# Tuning a nanobody against an acylphosphatase

The target was an acylphosphatase from Candidatus Dependentiae: MNKCLKIQLTLEMKEGFLQSFIQHNARLFDLEGTAQFTSPDKLRVVVCGEKDLVDNFIDIIHKESLPSGITDIEIEPYIKDKDYRGVFRVIE

The starting nanobody, numbered sequentially along its chain, was: QVQLQESGGGLVQAGGSLRLSCAASGHTDSLLIMGWFRQAPGKEREFVGAIITFSGSTSYADSVKDRFTISRDNAKNTVYLEMNNLKPEDTAVYYCAASLRYRPGRLDTIPYAYWGQGTQVTVSS

Predicted complex (target, then binder):
């Protein structure tokens, strides 16, 4: 694991399928981390993994932002302070 | 910490071409945007263009659009500025810059945390 990012997604409205979409793609690229709504219009995503696979994941989120109702994306480095044990988890 | 080093500057005739390189070293895996700025004597530093590291998408200032191209070699953590059809007005010190943060919108308005020392480009008429 050599790259961790925190991604803040802003939405027009909360959509449950977005968490499933995020989880699916994170697992597809062998990424660990979490996805959690921090408010009705904000989804926080943490992803950690191999840098090229993290970049591919981010590219997919960026490309799908408009069709998915995402109105804003903020990305910044994340200092991993938890052991995700190779698992990507949606926190309800 | 990230270190940026520009190279490839020099003297070129108007209408000519030049390729600048910016090598990034250190903790480069977290770089999300890399870009180029320039500053001519007596003028403010101005945005030239930038590339988003995870998508390869580029953005350019209007004054250089269609003449300059930015590309990236992920394996070497190197960004290039290909400058074609150079004009005397392109004479400046060219700086490489990098950002750890990404948000959609104009790449000239984001906070660039790292800067190179600059390389001189001089275009003679």
């Amino acid at each position: 694991m050599n790259k961790c990012l925190k991604i803040q997604l802003t939405l027009e409205m909360k959509e449950g399928f977005l968490q499933s979409f995020i989880q699916h793609n994170a697992r597809l690229f062998d990424l660990e981390g979490t996805a959690q709504f921090t408010s009705p219009d904000k989804l926080r995503v943490v992803v950690c993994g191999e840098k090229d696979l993290v970049d591919n994941f981010i590219d997919i989120i960026h490309k799908e932002s408009l069709p998915s109702g995402i109105t804003d994306i903020e990305i910044e480095p994340y200092i991993k302070d938890k052991d995700y044990r190779g698992v990507f988890r949606v926190i309800e | 910490q990230v270190q940026l080093q520009e190279s490839g500057g020099g003297l070129v005739q108007a209408g000519g071409s030049l390729r600048l390189s910016c090598a990034a070293s250190g903790h480069t895996d977290s770089l999300l945007i890399m870009g180029w700025f320039r500053q001519a004597p007596g003028k403010e530093r101005e945005f030239v263009g930038a590339i988003i590291t995870f998508s390869g998408s580029t953005s350019y200032a209007d004054s250089v659009k269609d003449r300059f191209t930015i590309s990236r070699d992920n394996a070497k953590n190197t960004v290039y500025l290909e400058m074609n059809n150079l004009k005397p007005e392109d004479t400046a010190v060219y700086y490489c810059a990098a950002s750890l943060r990404y948000r959609p919108g104009r790449l000239d308005t984001i906070p660039y945390a790292y800067w190179g020392q600059g390389t001189q480009v001089t275009v003679s008429s």

Every structure and binding effect described here was computed, not measured.

## 1. L32A/S57T/P104V

In the starting nanobody, L32 in CDR1 rested on the target's I75, P104 in CDR3 rested on its I73, and S57 in CDR2 had no steady contact. The mutant was predicted to weaken binding sharply and had no reliable pose. Shrinking L32 may have cost hydrophobic contact, though any of the substitutions could have contributed.

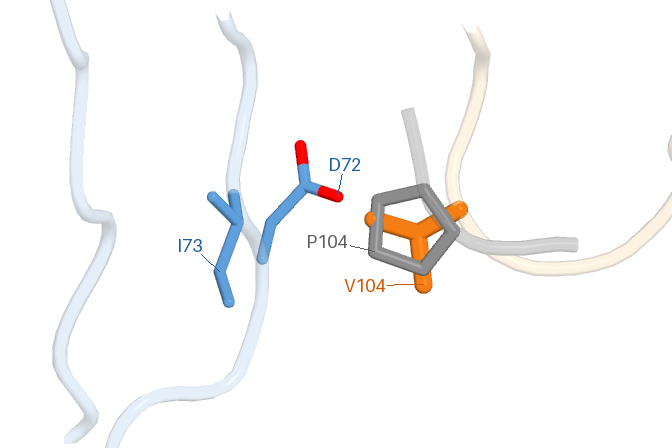
P104V overlaid on the earlier pose near the target's D72 and I73, with the old side chain gray, the new one orange and target residues blue. Each close-up shows one of several predicted models, with close polar atoms joined by dashes; the text counts only contacts that most of the models share.

## 2. L100Y/Y102D/P104L

In CDR3, L100 lay against the target's P77 and P104 against its I73. Y102 packed on the target's H62 and I75, hydrogen-bonding to H62 and pairing backbones with I75.

Predicted binding weakened, and the nanobody shifted. Y100 took over the backbone bond to I75, D102 bonded to H62 and the backbone of I73, and L104 settled among target residues including L66 and I70. Meanwhile, the nanobody's D29 and R103 lost contacts with the target's K3 and E74, which may have outweighed the gains.

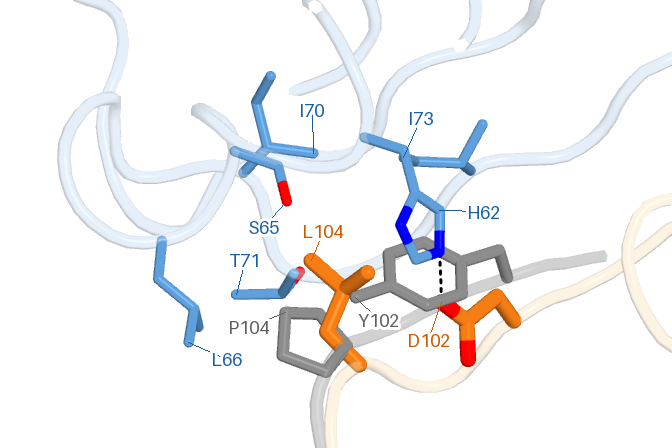
P104L and Y102D, with the old binder overlaid on the new pose, near the target's H62, L66, I70 and I73.

## 3. S30H/S55D/Y102D

S30 in CDR1 touched the target's P77, S55 in CDR2 grazed its D59, and Y102 engaged its H62 and I75. A steep drop in binding was predicted, with no dependable pose. The new aspartate at 55 may have been repelled by D59.

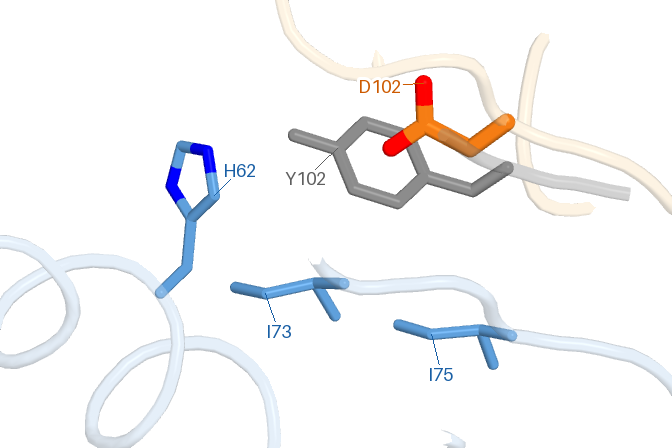
Y102D overlaid on the earlier pose beside the target's H62, I73 and I75.

## 4. L32I/F54L/S55K

F54 in CDR2 lay across the target's helical D55, I58, D59 and H62 and reached its strand at I75. L32 also touched I75, and S55 skimmed D59. Together, the substitutions were predicted to weaken binding greatly, leaving the pose uncertain. Leucine probably could not cover the surface that the flat ring had.

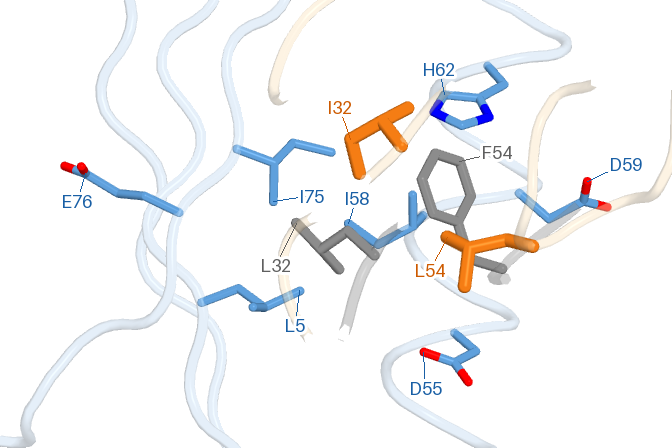
F54L and L32I with the target's D55, I58, D59, H62 and I75.

## 5. S55G/L100I/Y102R

These substitutions replaced S55 at the edge of the target's D59, L100 on its P77, and Y102 on its H62 and I75. Binding was again predicted to be much weaker. No convincing pose emerged, so contacts could not explain the loss.

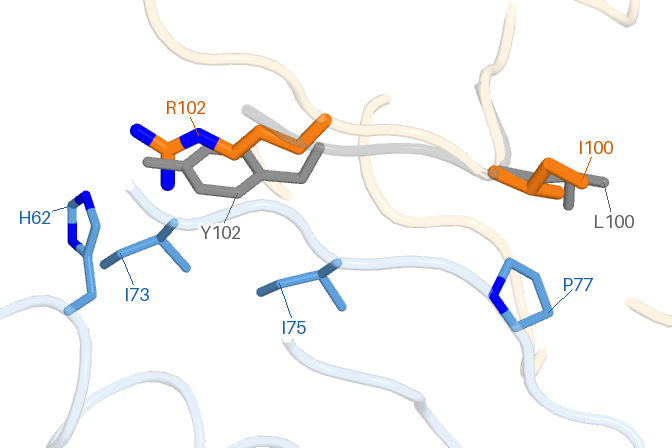
Y102R and L100I overlaid on the earlier pose near the target's H62, I75 and P77.

## 6. P104V/Y112G

P104 packed against the target's I73, while Y112, further along CDR3, had no lasting contact. The pair was predicted to weaken binding and gave no trustworthy pose. Glycine in place of a bulky tyrosine may have loosened the loop, but its effect could not be separated from the valine's.

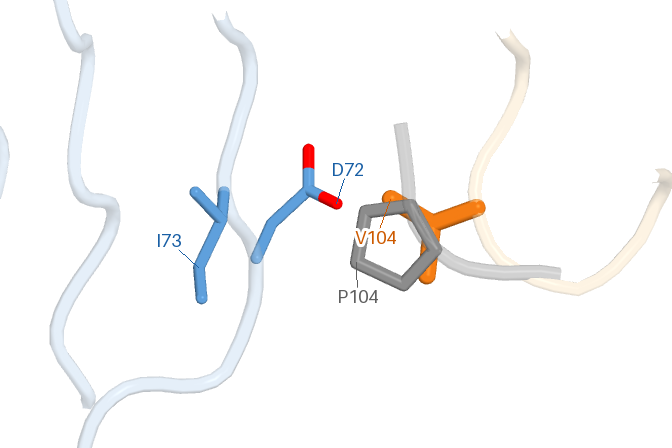
P104V overlaid on the earlier pose next to the target's D72 and I73.

## 7. F54Y/R101S/Y102I

F54 covered the target's helix around I58, R101 in CDR3 brushed its I75 and E76, and Y102 held its H62 and I75. The prediction was a large loss of binding, without a settled pose. Tyrosine's added hydroxyl may have fitted poorly where F54 lay.

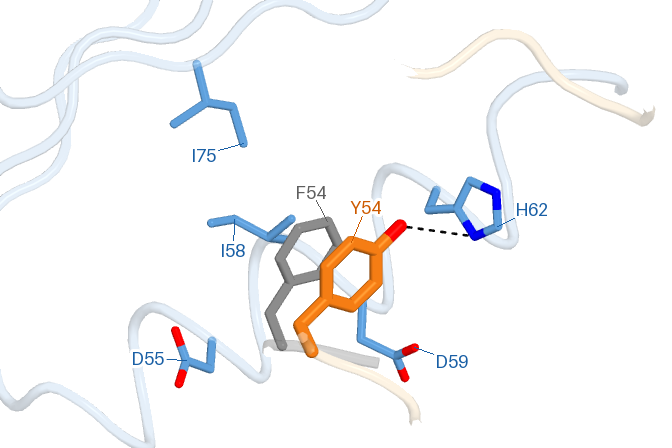
F54Y against the target's D55, I58, D59, H62 and I75.

## 8. D29E/L100F

D29 in CDR1 made a hydrogen bond involving backbone with the target's K3, and L100 sat on its P77. Enlarging both side chains was predicted to weaken binding. The pose was too uncertain to show why.

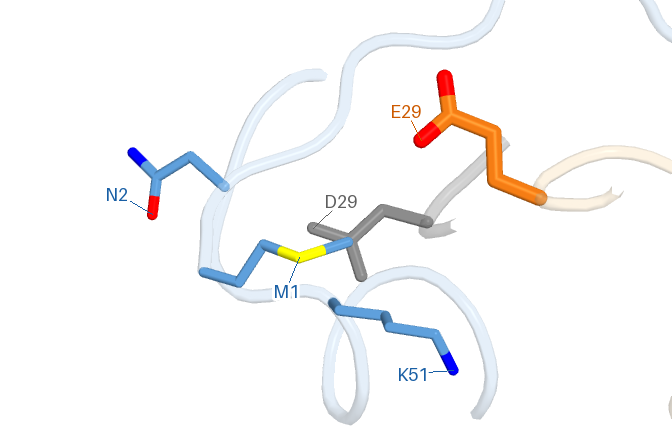
D29E near the target's M1, N2 and K51.

## 9. F54Y/R103S/P104I

F54 rested on the target's helix, R103 formed a salt bridge with its E74, and P104 touched its I73. This mutant had weaker predicted binding and no well-defined pose. Serine could not have kept the salt bridge, and tyrosine at 54 was again a possible cost.

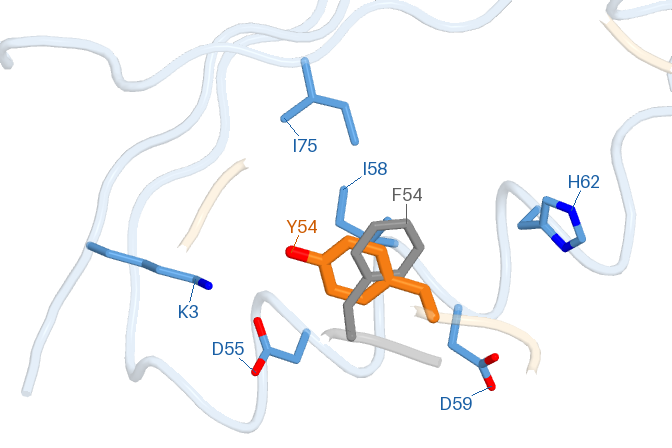
F54Y with the target's K3, D55, I58, D59, H62 and I75.

## 10. L100S/R103L

L100 supplied packing on the target's P77, and R103 paired with its E74. Replacing both was predicted to weaken binding severely, and no credible pose remained. Giving up a nonpolar contact and a charge pair together was a plausible cause.

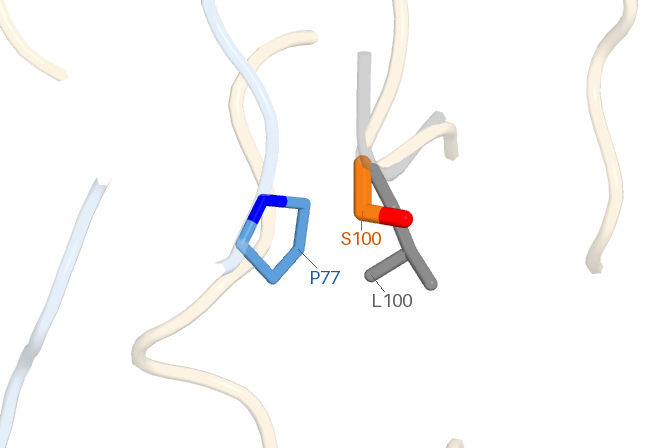
L100S overlaid on the earlier pose beside the target's P77.

## 11. L100R/Y102I

The starting design was still the current lead, with L100 on the target's P77 and Y102 on its H62 and I75. This pair was predicted to strengthen binding greatly, and the mutant became the current lead.

The pose shifted. R100 formed a salt bridge with the target's E74 and hydrogen-bonded to the backbone of I75, including through its own backbone. I102 packed on the target's H62 and I73 and paired backbones with I73. The nanobody's S30, L32 and R101 gained packing on I75, I73 and D72, respectively, while D29 lost its bond to K3 and R103 its packing on E74.

Mutant 2 had shown similar backbone pairing, so the difference may have lain in the side chains: arginine suited the acidic strand, and isoleucine its nonpolar I73. Y102I had also been in mutant 7, so its value seemed to depend on the accompanying substitutions.

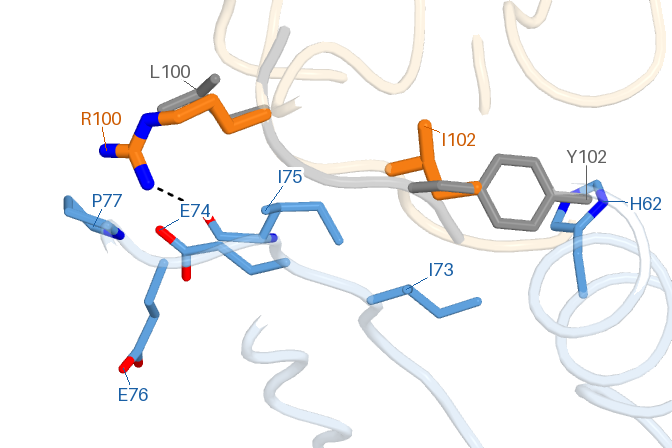
Y102I and L100R, with the old binder overlaid on the new pose, along the target's H62, I73, E74 and I75.

## 12. P104V/G105R/L107P

In the current lead, P104 touched the target's H62, S65, T71 and I73. Its CDR3 neighbors G105 and L107 had no steady contacts. Predicted binding strengthened, and all three substitutions were carried forward.

V104 packed on the target's S65, L66 and T71 and made a backbone hydrogen bond with T71. R105 formed a salt bridge with the target's E12 and leaned on L66, while P107 stayed off the interface. The nanobody's R101 and I102 lost some packing.

Unlike proline, valine has a backbone NH to donate, which may have helped extend the pairing along the strand. P104V had been part of weaker mutants 1 and 6, so any benefit probably relied on the shifted pose or its new neighbors.

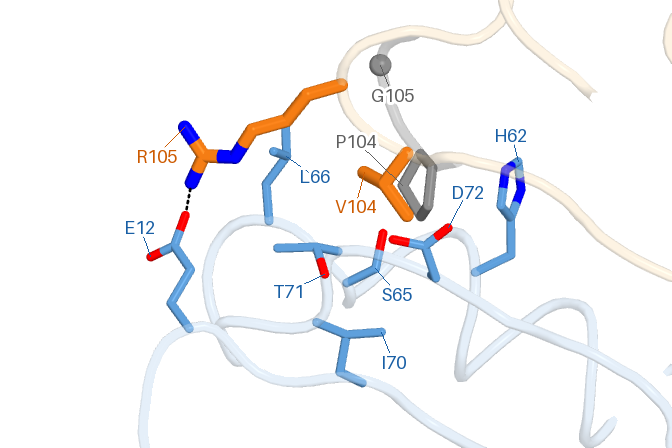
P104V and G105R among the target's E12, S65, L66 and T71.

## 13. L32M/S55G/R101L

L32 packed on the target's I73 and I75, S55 grazed its D59, and R101 made a salt bridge with its D72 while lying against E74. The mutant was predicted to weaken binding relative to the current lead.

M32 additionally reached the target's I58, G55 stayed marginal, and L101 kept the E74 contact without the salt bridge. The nanobody's F54 traded H62 for I75, its I52 and I102 gained packing on H62, and S30 left I75. These mixed changes offered no clear explanation.

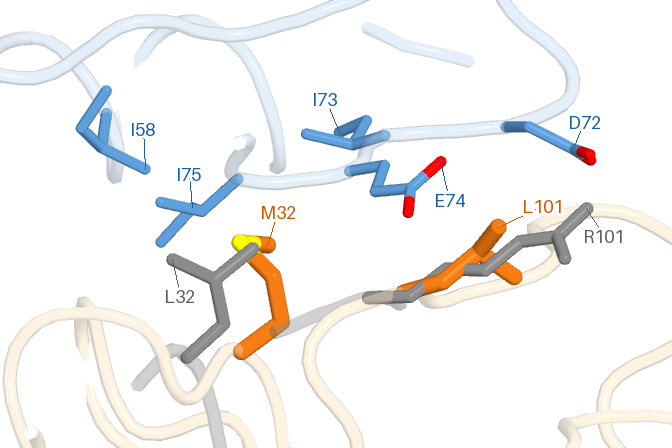
L32M and R101L near the target's I58, D72, I73, E74 and I75.

## 14. F54L/S55D/R101G

F54 covered the target's D55, I58, D59 and H62, S55 lay just by its D59, and R101 paired with its D72. Predicted binding fell steeply, and the pose could not be placed reliably. Likely costs included losing the ring and adding a negative charge beside the target's aspartates.

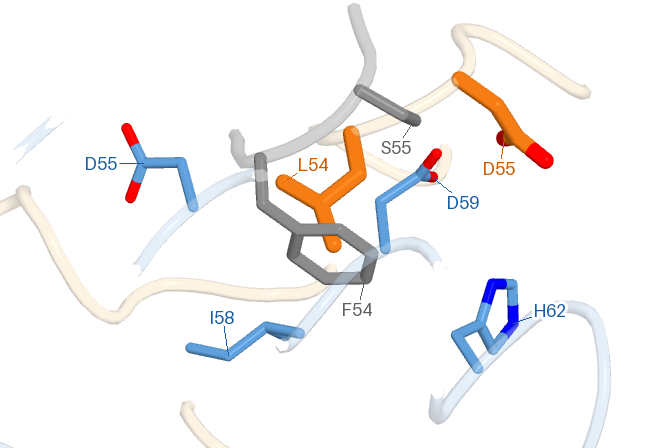
F54L and S55D facing the target's D55, I58, D59 and H62.

## 15. S30N/R101N/I102T

S30 touched the target's I75, R101 engaged its D72 and E74, and I102 paired backbones with its I73. These substitutions were predicted to weaken binding substantially, with no clear pose. Small polar side chains may have been a poor match for the strand's isoleucines.

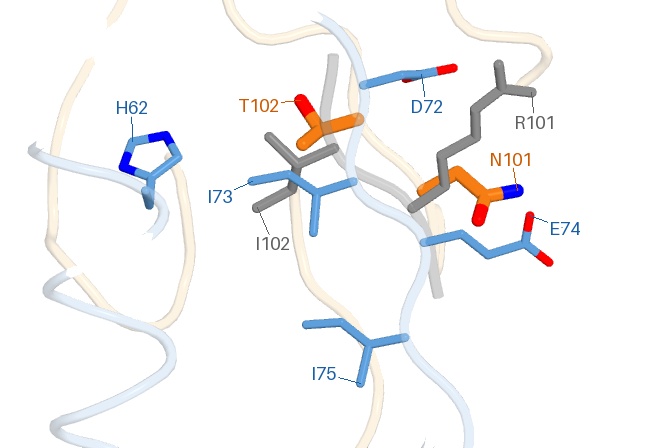
I102T and R101N beside the target's H62, D72, I73, E74 and I75.

## 16. S30I/I52T/R101V

S30 rested on the target's I75, I52 in CDR2 only brushed its H62, and R101 held the salt bridge to its D72. The combination was predicted to strengthen binding, making this mutant the current lead.

I30 spanned the target's I75 and P77, T52 had no steady contact, and V101 packed on E74. The nanobody's S55 gained packing on D59, as did R100 on P77. Isoleucine plausibly filled the nonpolar patch better than serine, and valine's preference for an extended backbone may have suited the strand pairing. The salt bridge from 101 appeared dispensable here, though no substitution was tested alone.

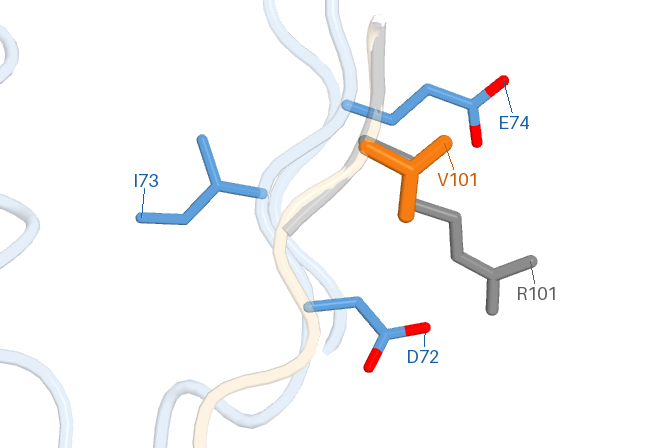
R101V next to the target's D72, I73 and E74.

## 17. T53K/S55D/V101P

T53 in CDR2 skimmed the target's D55, S55 packed on its D59, and V101 lay on its E74. Much weaker binding was predicted, and the pose was unresolved. Proline may have distorted the paired stretch of CDR3, while aspartate again faced a like charge.

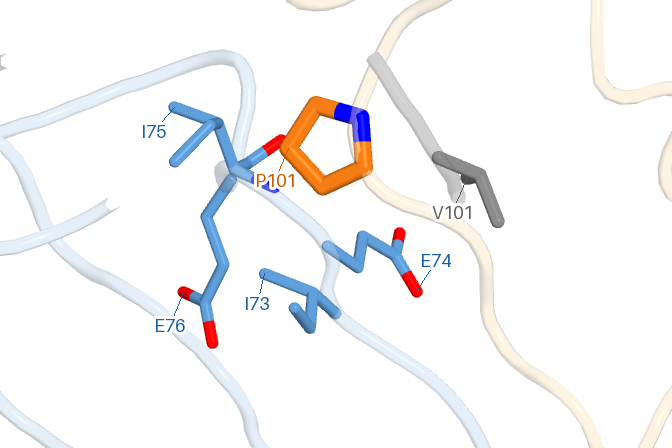
V101P overlaid on the earlier pose along the target's I73, E74, I75 and E76.

## What this target wants

The best design was mutant 16, carrying S30I/I52T/L100R/R101V/Y102I/P104V/G105R/L107P. It had a confidently modelled interface and was predicted to bind far more strongly than the start.

Its sequence was: QVQLQESGGGLVQAGGSLRLSCAASGHTDILLIMGWFRQAPGKEREFVGAITTFSGSTSYADSVKDRFTISRDNAKNTVYLEMNNLKPEDTAVYYCAASRVIRVRRPDTIPYAYWGQGTQVTVSS

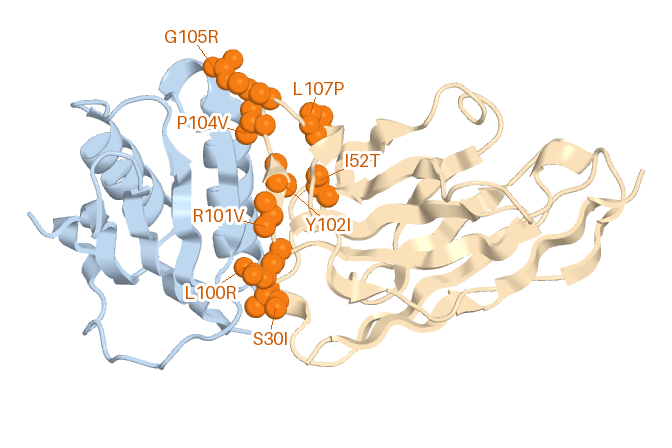
The whole final complex, with the target pale blue, the nanobody pale orange and side chains that differ from the start as orange spheres.

The predictions favored a CDR3 running along the target's strand, with R100, I102 and V104 pairing backbones with its I75, I73 and T71. Branched nonpolar side chains suited positions 101, 102 and 104. Positive charges met the surrounding acids: the nanobody's R100, R103 and R105 paired with the target's E74, D72 and E12, and its framework K76 with the target's D52 and D55.

In the other loops, the predictions favored hydrophobic I30 and L32 over the patch formed by the target's I58, I73, I75 and P77, with phenylalanine at 54 on the helix and serine beside it at 55.

They argued against replacing F54, putting aspartate at 55, or placing glycine or proline at 101. Because substitutions always came in groups, these warnings remained inferences, and a residue's apparent value could change with its neighbors and the pose.